The target is a bacterial 2-dehydro-3-deoxy-phosphogluconate aldolase, possibly just one domain of it: MNPIFEKITNLKIIPVIKIEKSNATVPLGEALIKGGMQAIEITYRTDAAEKVINIVRKRFPDILLGAGTILTIDQVKSAMNAGAQFLQQYLLLLLD

Our starting binder is this nanobody, numbered sequentially along its chain: EVQLVESGGGLVQAGGSLRLSCVASGITLSRNQNAWYRQPPGNERDWVATIIRSLPFYADSVKGRFTVSRDNAKNTLYLQMNSLEPEDTATYYCWDHKHAIWGQGTLVTVSS

A model of the two together, with the target as the first chain:
């Protein structure tokens, strides 16, 4: 068994999180950690996404943190600068 | 057995250049998302650059001075760093999203 695959397999669930208001971030993050979540993805479907990512990065530094629903280059920079470590569900137009 | 190994760090004077390499062993580097991060002394790890397939993205602080690239034949990620400033002093880390792994880091010190 590839050791990297074993590490990835230990991340059982990656919840995709839509947070309308950033003040909900810490209570939700604490609940997810209590539930055993080691990774989350924050959707860019709301204006709060950048701030939520930054709060999670600072408050829960051990979580593998991603950003999803990336439609623009500015959102890529926004997510990465805020602390995201991976991107998902991005438009192919960004890649070519 | 499976790891990312950064190299190319060292001491350089301001205005100088360095090329960092990150060689993957035991895995093939992701052709989708690889990144460089850096951790200045006493600070948190900050994003530097990401390559998604062939498209590079940069933090504003390094844009125009740093270039990320990937050589699939050599299973190696590169960071070309030009016009280095003392604020670029940090341990630089390679990241592979597909396998969720970090390298051990390579120290870059930029003296004034």
């Amino acid at each position: 068994m590839n050791p990297i695959f074993e590490k990835i397999t230990n991340l059982k669930i990656i919840p995709v999180i839509k947070i309308e208001k950033s003040n909900a971030t810490v209570p939700l993050g604490e609940a997810l950690i209590k539930g055993g979540m080691q990774a989350i993805e924050i959707t860019y479907r709301t204006d709060a996404a950048e701030k939520v990512i930054n709060i999670v990065r600072k408050r829960f530094p051990d979580i593998l943190l991603g950003a999803g629903t990336i439609l623009t280059i500015d959102q890529v920079k926004s997510a990465m600068n805020a602390g995201a470590q991976f991107l998902q569900q991005y438009l192919l137009l960004l890649l070519d | 057995e499976v790891q990312l190994v950064e190299s190319g760090g060292g001491l350089v004077q301001a205005g100088g250049s360095l090329r960092l390499s990150c060689v993957a062993s035991g895995i093939t580097l992701s052709r989708n998302q690889n990144a460089w991060y850096r951790q200045p002394p006493g600070n948190e790890r900050d994003w530097v650059a990401t390559i998604i397939r062939s498209l590079p993205f940069y933090a504003d602080s390094v844009k125009g001075r740093f270039t990320v690239s990937r050589d699939n034949a050599k299973n190696t990620l590169y960071l070309q760093m030009n016009s280095l400033e003392p604020e670029d002093t940090a341990t630089y880390y390679c990241w592979d999203h597909k396998h969720a792994i970090w390298g051990q880091g390579t120290l870059v010190t930029v003296s004034s």

Every structure and binding effect we discuss is predicted by computer, and none has been measured.

## Mutant 1: positions 55 and 57

We begin with L55Q and F57W in the binder's CDR2, and the mutant comes out behind the starting design in the prediction. Originally, Leu55 rests against the target's Leu94 and Leu95, and Phe57 against its Ile73 and Val76. Glutamine brings a polar group to these greasy surroundings, while tryptophan needs more room. Either could be the trouble, but the mutant cannot be placed reliably. The starting design remains the running best.

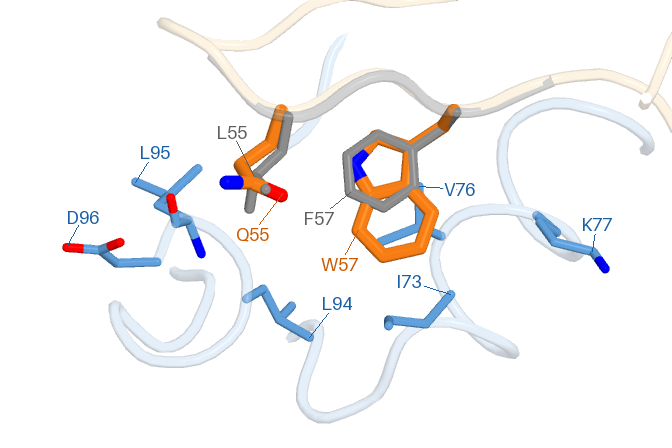
F57W and L55Q are overlaid on the earlier pose near Ile73, Val76, Leu94 and Leu95, with old side chains gray, new ones orange and target residues blue. Here and below, any dashes link polar atoms that lie close in one sampled model; some don't hold up in repeat predictions, and the text doesn't count them.

## Mutant 2: positions 34 and 100

Next come N34I in CDR1 and A100N in CDR3, a pair that comes out behind in the prediction. The binder's Asn34 has no lasting contact with the target, and Ala100 only grazes the target's Ile8. With no trustworthy pose for the mutant, the contacts leave this loss unexplained, and we keep neither edit.

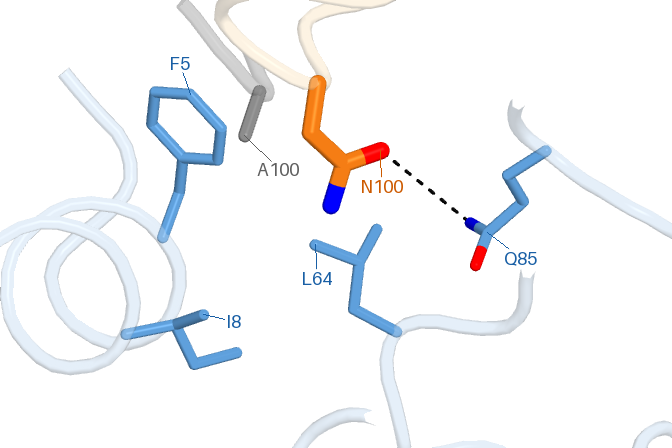
A100N is shown with the target's Phe5, Ile8, Leu64 and Gln85.

## Mutant 3: positions 33 and 100

With Q33W in CDR1 and A100D in CDR3, the prediction puts the mutant behind. The binder's Gln33 lies against the target's Leu87 and hydrogen-bonds to its backbone. A bulky indole may not reproduce that arrangement, and aspartate would put a charge near the target's hydrophobic Ile8. These are guesses, since the new pose is uncertain. Both edits are dropped.

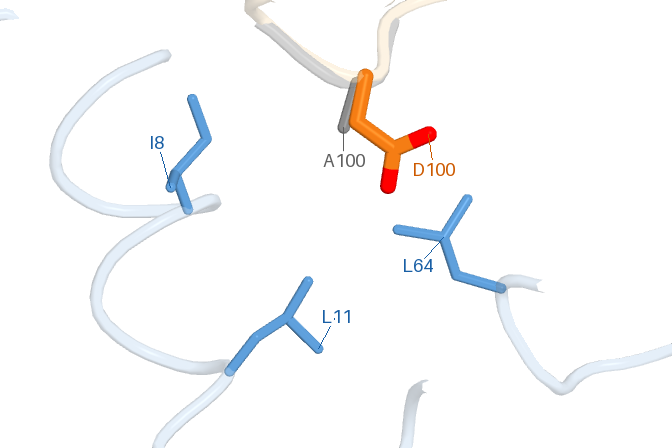
A100D is overlaid on the earlier pose beside the target's Ile8, Leu11 and Leu64.

## Mutant 4: position 97

Now take H97P, alone in CDR3: it comes out ahead in the prediction. Histidine and proline both sit against Phe86, on a target strand, so the partner is unchanged. Proline offers a compact nonpolar ring and restricts the backbone, which may help hold the loop against that aromatic side chain. This mutant becomes the running best.

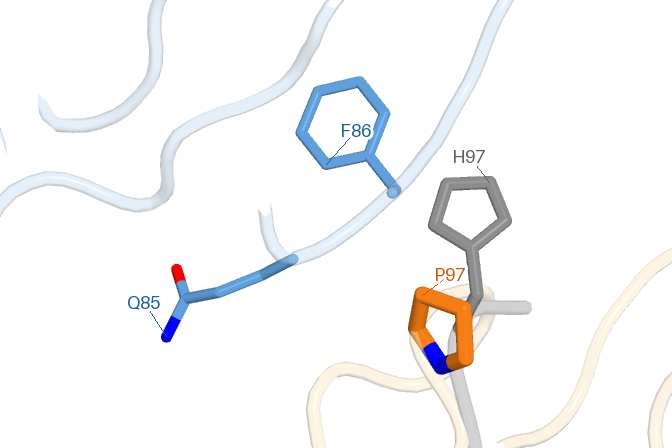
H97P is shown beside the target's Gln85 and Phe86.

## Mutant 5: positions 30, 54, 97 and 100

Here we have S30R in CDR1, S54D in CDR2, and P97R and A100K in CDR3. Together they come out far behind in the prediction. Neither binder serine has a steady partner, but Pro97 meets the target's Phe86 and Ala100 now brushes its Leu64. Long, charged side chains may suit those nonpolar neighbors poorly. Without a dependable pose we cannot single out an edit, and none is kept.

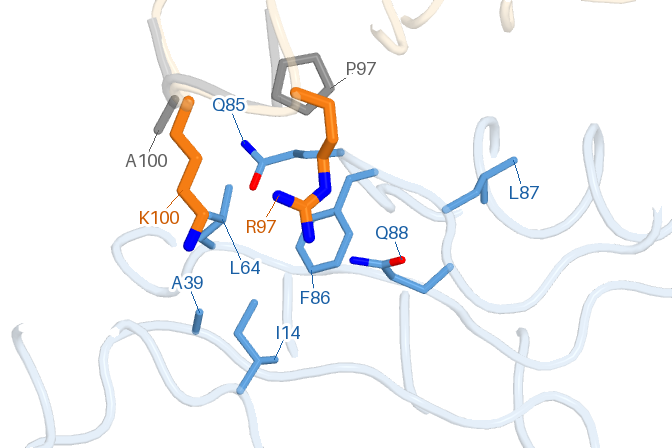
P97R and A100K are overlaid on the earlier pose near the target's Leu64, Gln85, Phe86 and Gln88.

## Mutant 6: positions 31 and 97

Pairing R31N in CDR1 with P97Y in CDR3 leaves the mutant behind in the prediction. Binder residue 31 has no stable contact in either form. Tyr97 keeps the packing on the target's Phe86 and adds a hydrogen bond to its Gln88, but the pose shifts. Perhaps the larger ring, or the loss of proline's rigidity, costs more than the bond returns. The running best stands.

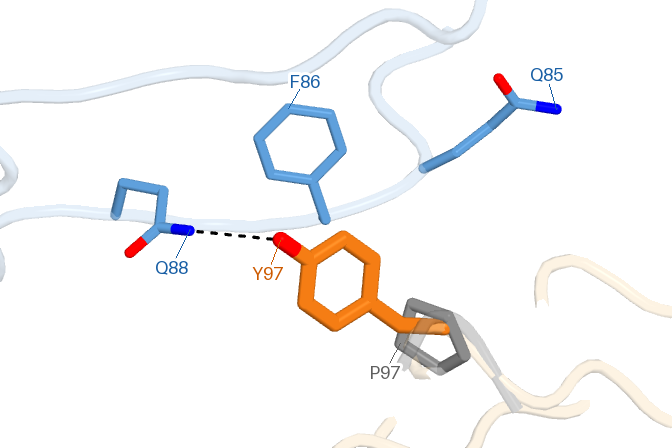
P97Y is shown with the target's Gln85, Phe86 and Gln88.

## Mutant 7: positions 57 and 100

The mutant carrying F57Q in CDR2 and A100Y in CDR3 comes out behind in the prediction. Where the binder's Phe57 covers both Ile73 and Val76 on a target helix, glutamine reaches only Val76. Tyr100 makes fuller contact with the target's Leu64 than alanine does. Plausibly, losing hydrophobic cover on the helix outweighs that gain. We leave both edits aside.

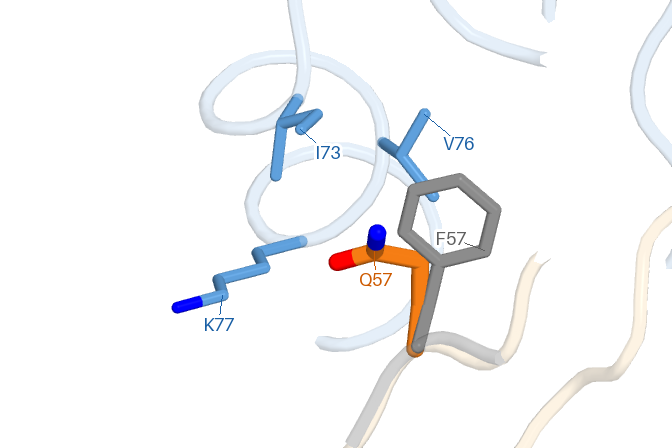
F57Q is shown facing the target's Ile73, Val76 and Lys77.

## Mutant 8: positions 32, 50, 53 and 57

Now we combine N32D in CDR1 with T50V, R53I and F57M in CDR2, and the set comes out ahead in the prediction. The binder's Asp32 keeps asparagine's hydrogen bond to the target's Tyr90 and also leans against that residue. Val50 lightly touches the target's Val76 as well as Met80, which threonine already grazed. Ile53 settles on the target's Leu94, whereas arginine has no steady partner in the running best. Met57 takes over phenylalanine's contacts with Ile73 and Val76.

Elsewhere, the binder's framework Trp47 gains a hydrogen bond to the target's Asn81. A better hydrophobic match is a reasonable reading, though no single edit can claim the credit. All four enter the running best.

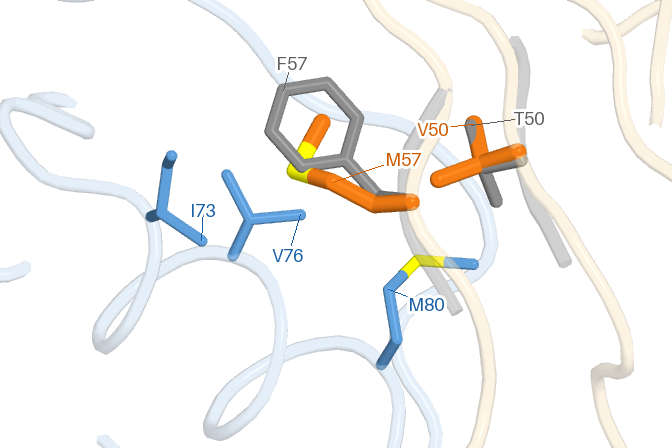
F57M and T50V are shown with the target's Ile73, Val76 and Met80.

## Mutant 9: positions 95 and 97

In the prediction, the CDR3 edits W95V and P97V come out far behind. The binder's Trp95 lies against the target's Leu64 and Gln85 and hydrogen-bonds to the Gln85 backbone; the much smaller valine holds none of this. Val97 still meets the target's Phe86, but the binder's framework Tyr37 loses its hydrogen bond to the target's Ala84 backbone. Removing tryptophan is the likelier cause, although it is not tested alone. Both edits are discarded.

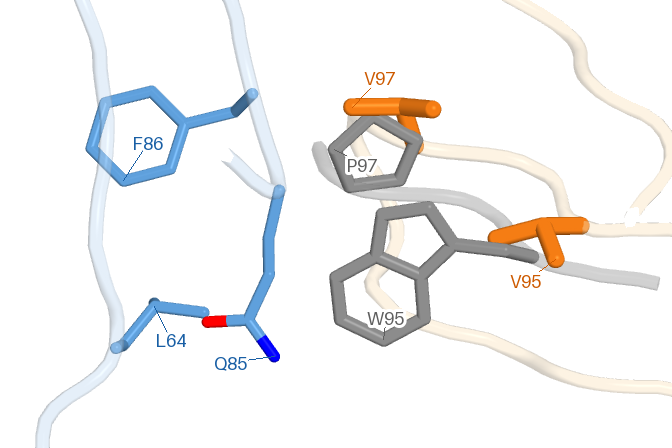
P97V and W95V are shown with the target's Leu64, Gln85 and Phe86.

## Mutant 10: positions 32 and 52

What about D32W in CDR1 with I52T in CDR2? This mutant comes out far behind in the prediction. The binder's Asp32 and Ile52 both contact the target's Tyr90, and Ile52 also meets its Leu94. Tryptophan might crowd the tyrosine, while threonine offers less hydrophobic surface. No reliable pose emerges to check either idea, and the running best is unchanged.

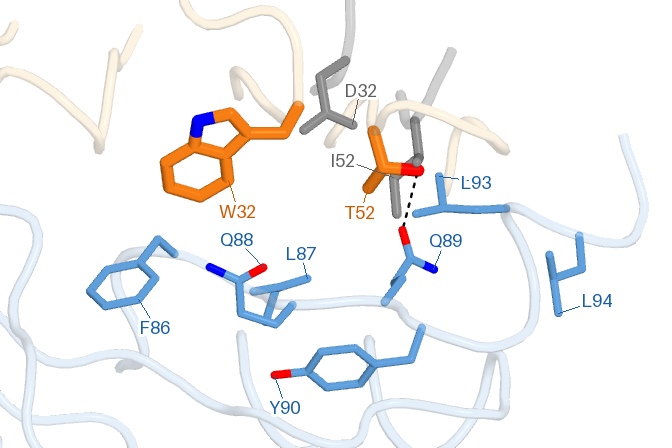
I52T and D32W are shown near the target's Leu87, Tyr90, Leu93 and Leu94.

## Mutant 11: position 32

D32N restores the original CDR1 residue and comes out about level in the prediction. Aspartate's hydrogen bond and packing with the target's Tyr90 give way to a glancing touch. Those contacts therefore seem to matter little here, and the gain in mutant 8 probably owes more to CDR2. The running best retains Asp32.

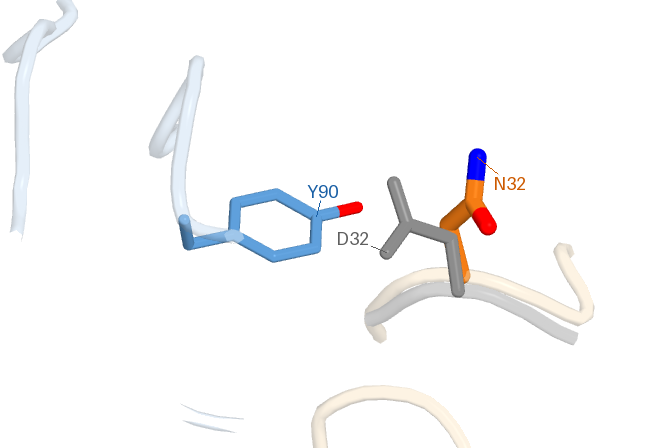
D32N is shown beside the target's Tyr90.

## Mutant 12: positions 31, 32, 57 and 97

Take R31N and D32N in CDR1, M57F in CDR2 and P97Y in CDR3: the prediction places them behind. Binder residue 31 still has no steady partner, and Asn32 lets go of the target's Tyr90. Phe57 covers the target's Ile73 and Val76 as methionine does, while Tyr97 keeps Phe86 and again hydrogen-bonds to Gln88. Since D32N alone changes little, suspicion falls on the pair shared with mutant 6, though M57F may contribute. Nothing carries forward.

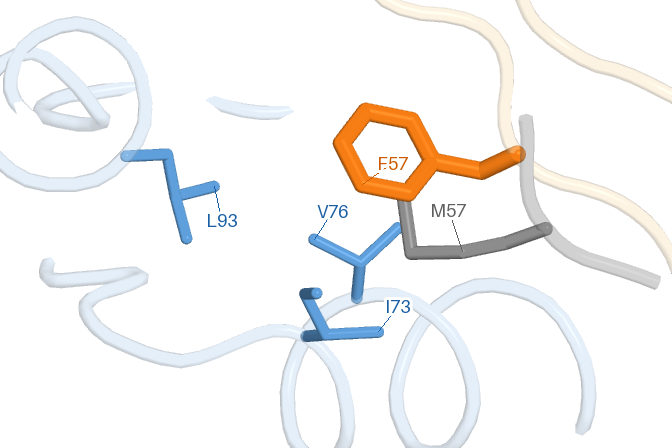
M57F is shown with the target's Ile73, Val76 and Leu93.

## Mutant 13: positions 32 and 52

With D32E in CDR1 and I52L in CDR2, the mutant comes out ahead in the prediction. Aspartate's packing and hydrogen bond with the target's Tyr90 are replaced by a bond from the binder's Glu32 backbone. Leu52 keeps isoleucine's contact with Tyr90 but trades the target's Leu94 for Leu87. Leucine branches farther from the backbone, which may fit this hydrophobic spot better, though we cannot separate the edits. Both join the running best.

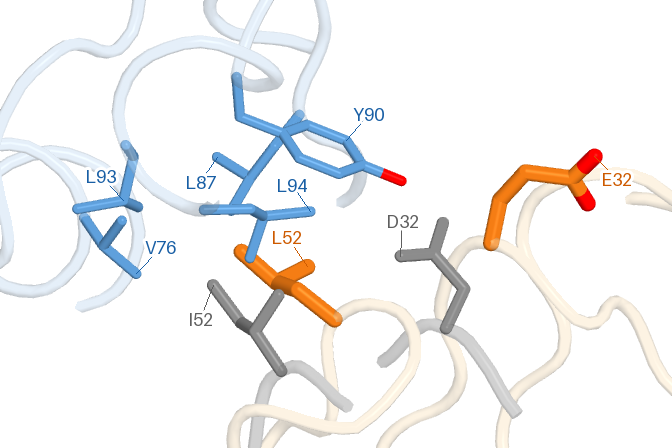
I52L and D32E are shown near the target's Leu87, Tyr90 and Leu94.

## Mutant 14: position 50

V50G, alone in CDR2, comes out far behind in the prediction. Valine only brushes the target's Val76 and Met80, and glycine has no steady contact, but look at the wider changes. The binder's Glu32 and Trp47 lose their hydrogen bonds to the target's Tyr90 and Asn81, and its Leu55 leaves the target's Leu93 and picks up Ile73. Valine probably supports the surrounding binding surface, which tiny, flexible glycine cannot do. We keep Val50.

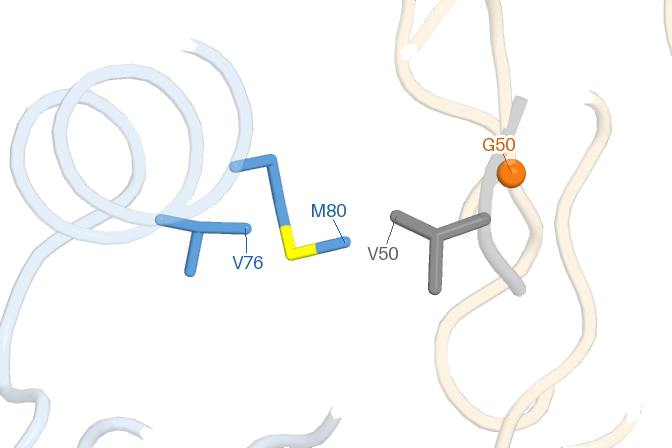
V50G is shown beside the target's Val76 and Met80.

## Mutant 15: positions 50, 53, 57 and 100

The CDR2 reversions V50T, I53R and M57F, joined by A100N in CDR3, come out behind in the prediction. Thr50 grazes the target's Met80 but no longer Val76, and Arg53 lies against Leu92 in place of Leu94. Phe57 adds the target's Leu95 to Ile73 and Val76, while Asn100 brushes Leu64 without alanine's touch on Lys7.

Elsewhere, the binder's Glu32 gains a hydrogen bond to Tyr90, and its Leu52 reaches Val76. However, its Trp47 loses the bond to Asn81, Leu55 leaves Leu94, and Asp60 loses its salt bridge with the target's Lys77. These losses may outweigh the gains. The running best holds.

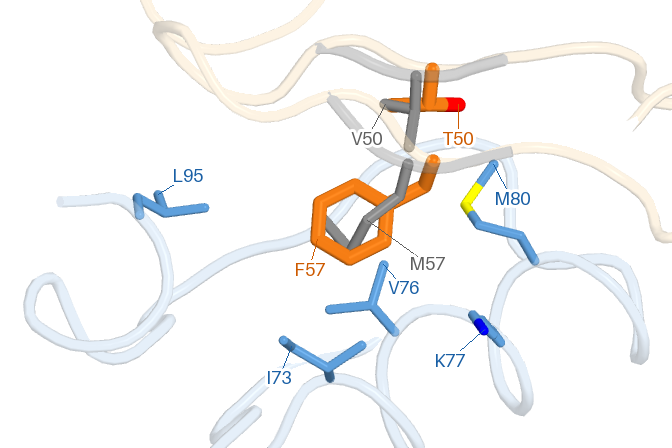
M57F and V50T are shown near the target's Ile73, Val76, Met80 and Leu95.

## Mutant 16: positions 52 and 97

L52P in CDR2 and P97V in CDR3 put the mutant far behind in the prediction. Pro52 keeps the target's Tyr90 but loses Leu87, while Val97 stays on Phe86. The binder's Gln33 gains a hydrogen bond to Tyr90 as Glu32 loses its own, and Leu55 comes away from the target's Leu93 and Leu94. Proline may distort CDR2, although P97V, also present in mutant 9, could share the blame. Neither edit is kept.

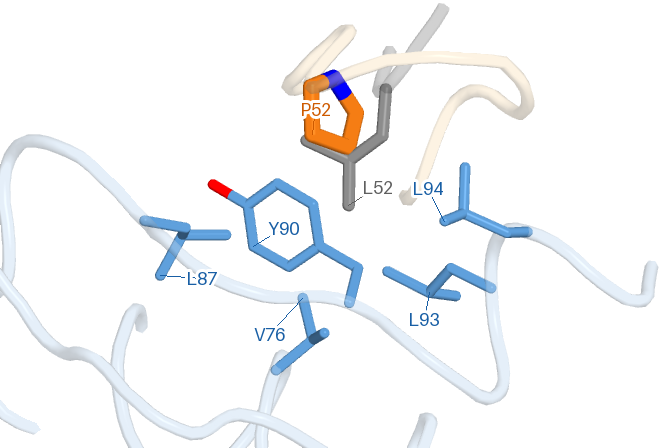
L52P is shown near the target's Leu87, Tyr90, Leu93 and Leu94.

## What this target wants

The overall best is mutant 13, which carries N32E, T50V, I52L, R53I, F57M and H97P. It comes out far ahead of the start in the prediction, with moderate confidence in the modelled interface.

Here is its sequence: EVQLVESGGGLVQAGGSLRLSCVASGITLSREQNAWYRQPPGNERDWVAVILISLPMYADSVKGRFTVSRDNAKNTLYLQMNSLEPEDTATYYCWDPKHAIWGQGTLVTVSS

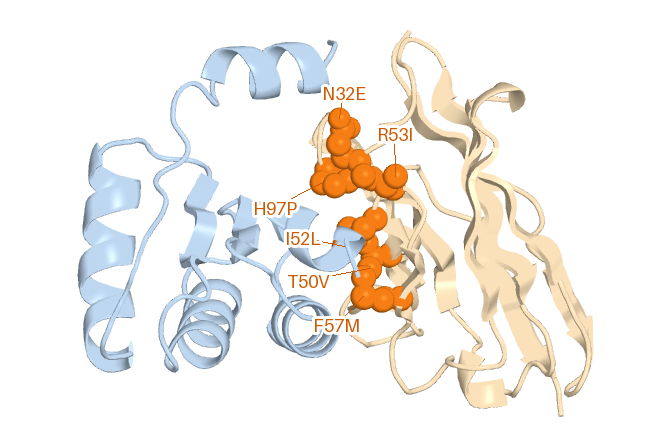
The whole final complex shows the target in pale blue, the binder in pale orange and the side chains that differ from the start as orange spheres.

The predictions favor a hydrophobic CDR2: the binder's Leu52 on the target's Leu87 and Tyr90, Ile53 on Leu94, Leu55 on Leu93 and Leu94, and Met57 on Ile73 and Val76, with Val50 apparently in support. In CDR3, they favor a large aromatic, Trp95, against the target's Leu64 and Gln85, and compact Pro97 against Phe86.

The favored design also keeps hydrogen bonds from the binder's Gln33, Tyr37 and Trp95 to the target's backbone at Leu87, Ala84 and Gln85, respectively. Its Trp47 rests on the target's Met80 and bonds to Asn81, and its acidic Asp60 pairs with Lys77. Binder position 32, beside the target's Tyr90, appears to accept several polar residues.

The clearest predicted warning is against glycine at binder position 50. With less certainty, because the edits come in groups, the predictions discourage shrinking Trp95, replacing Pro97, putting proline at 52, tryptophan at 32 or 33, or polar side chains on CDR2's hydrophobic face.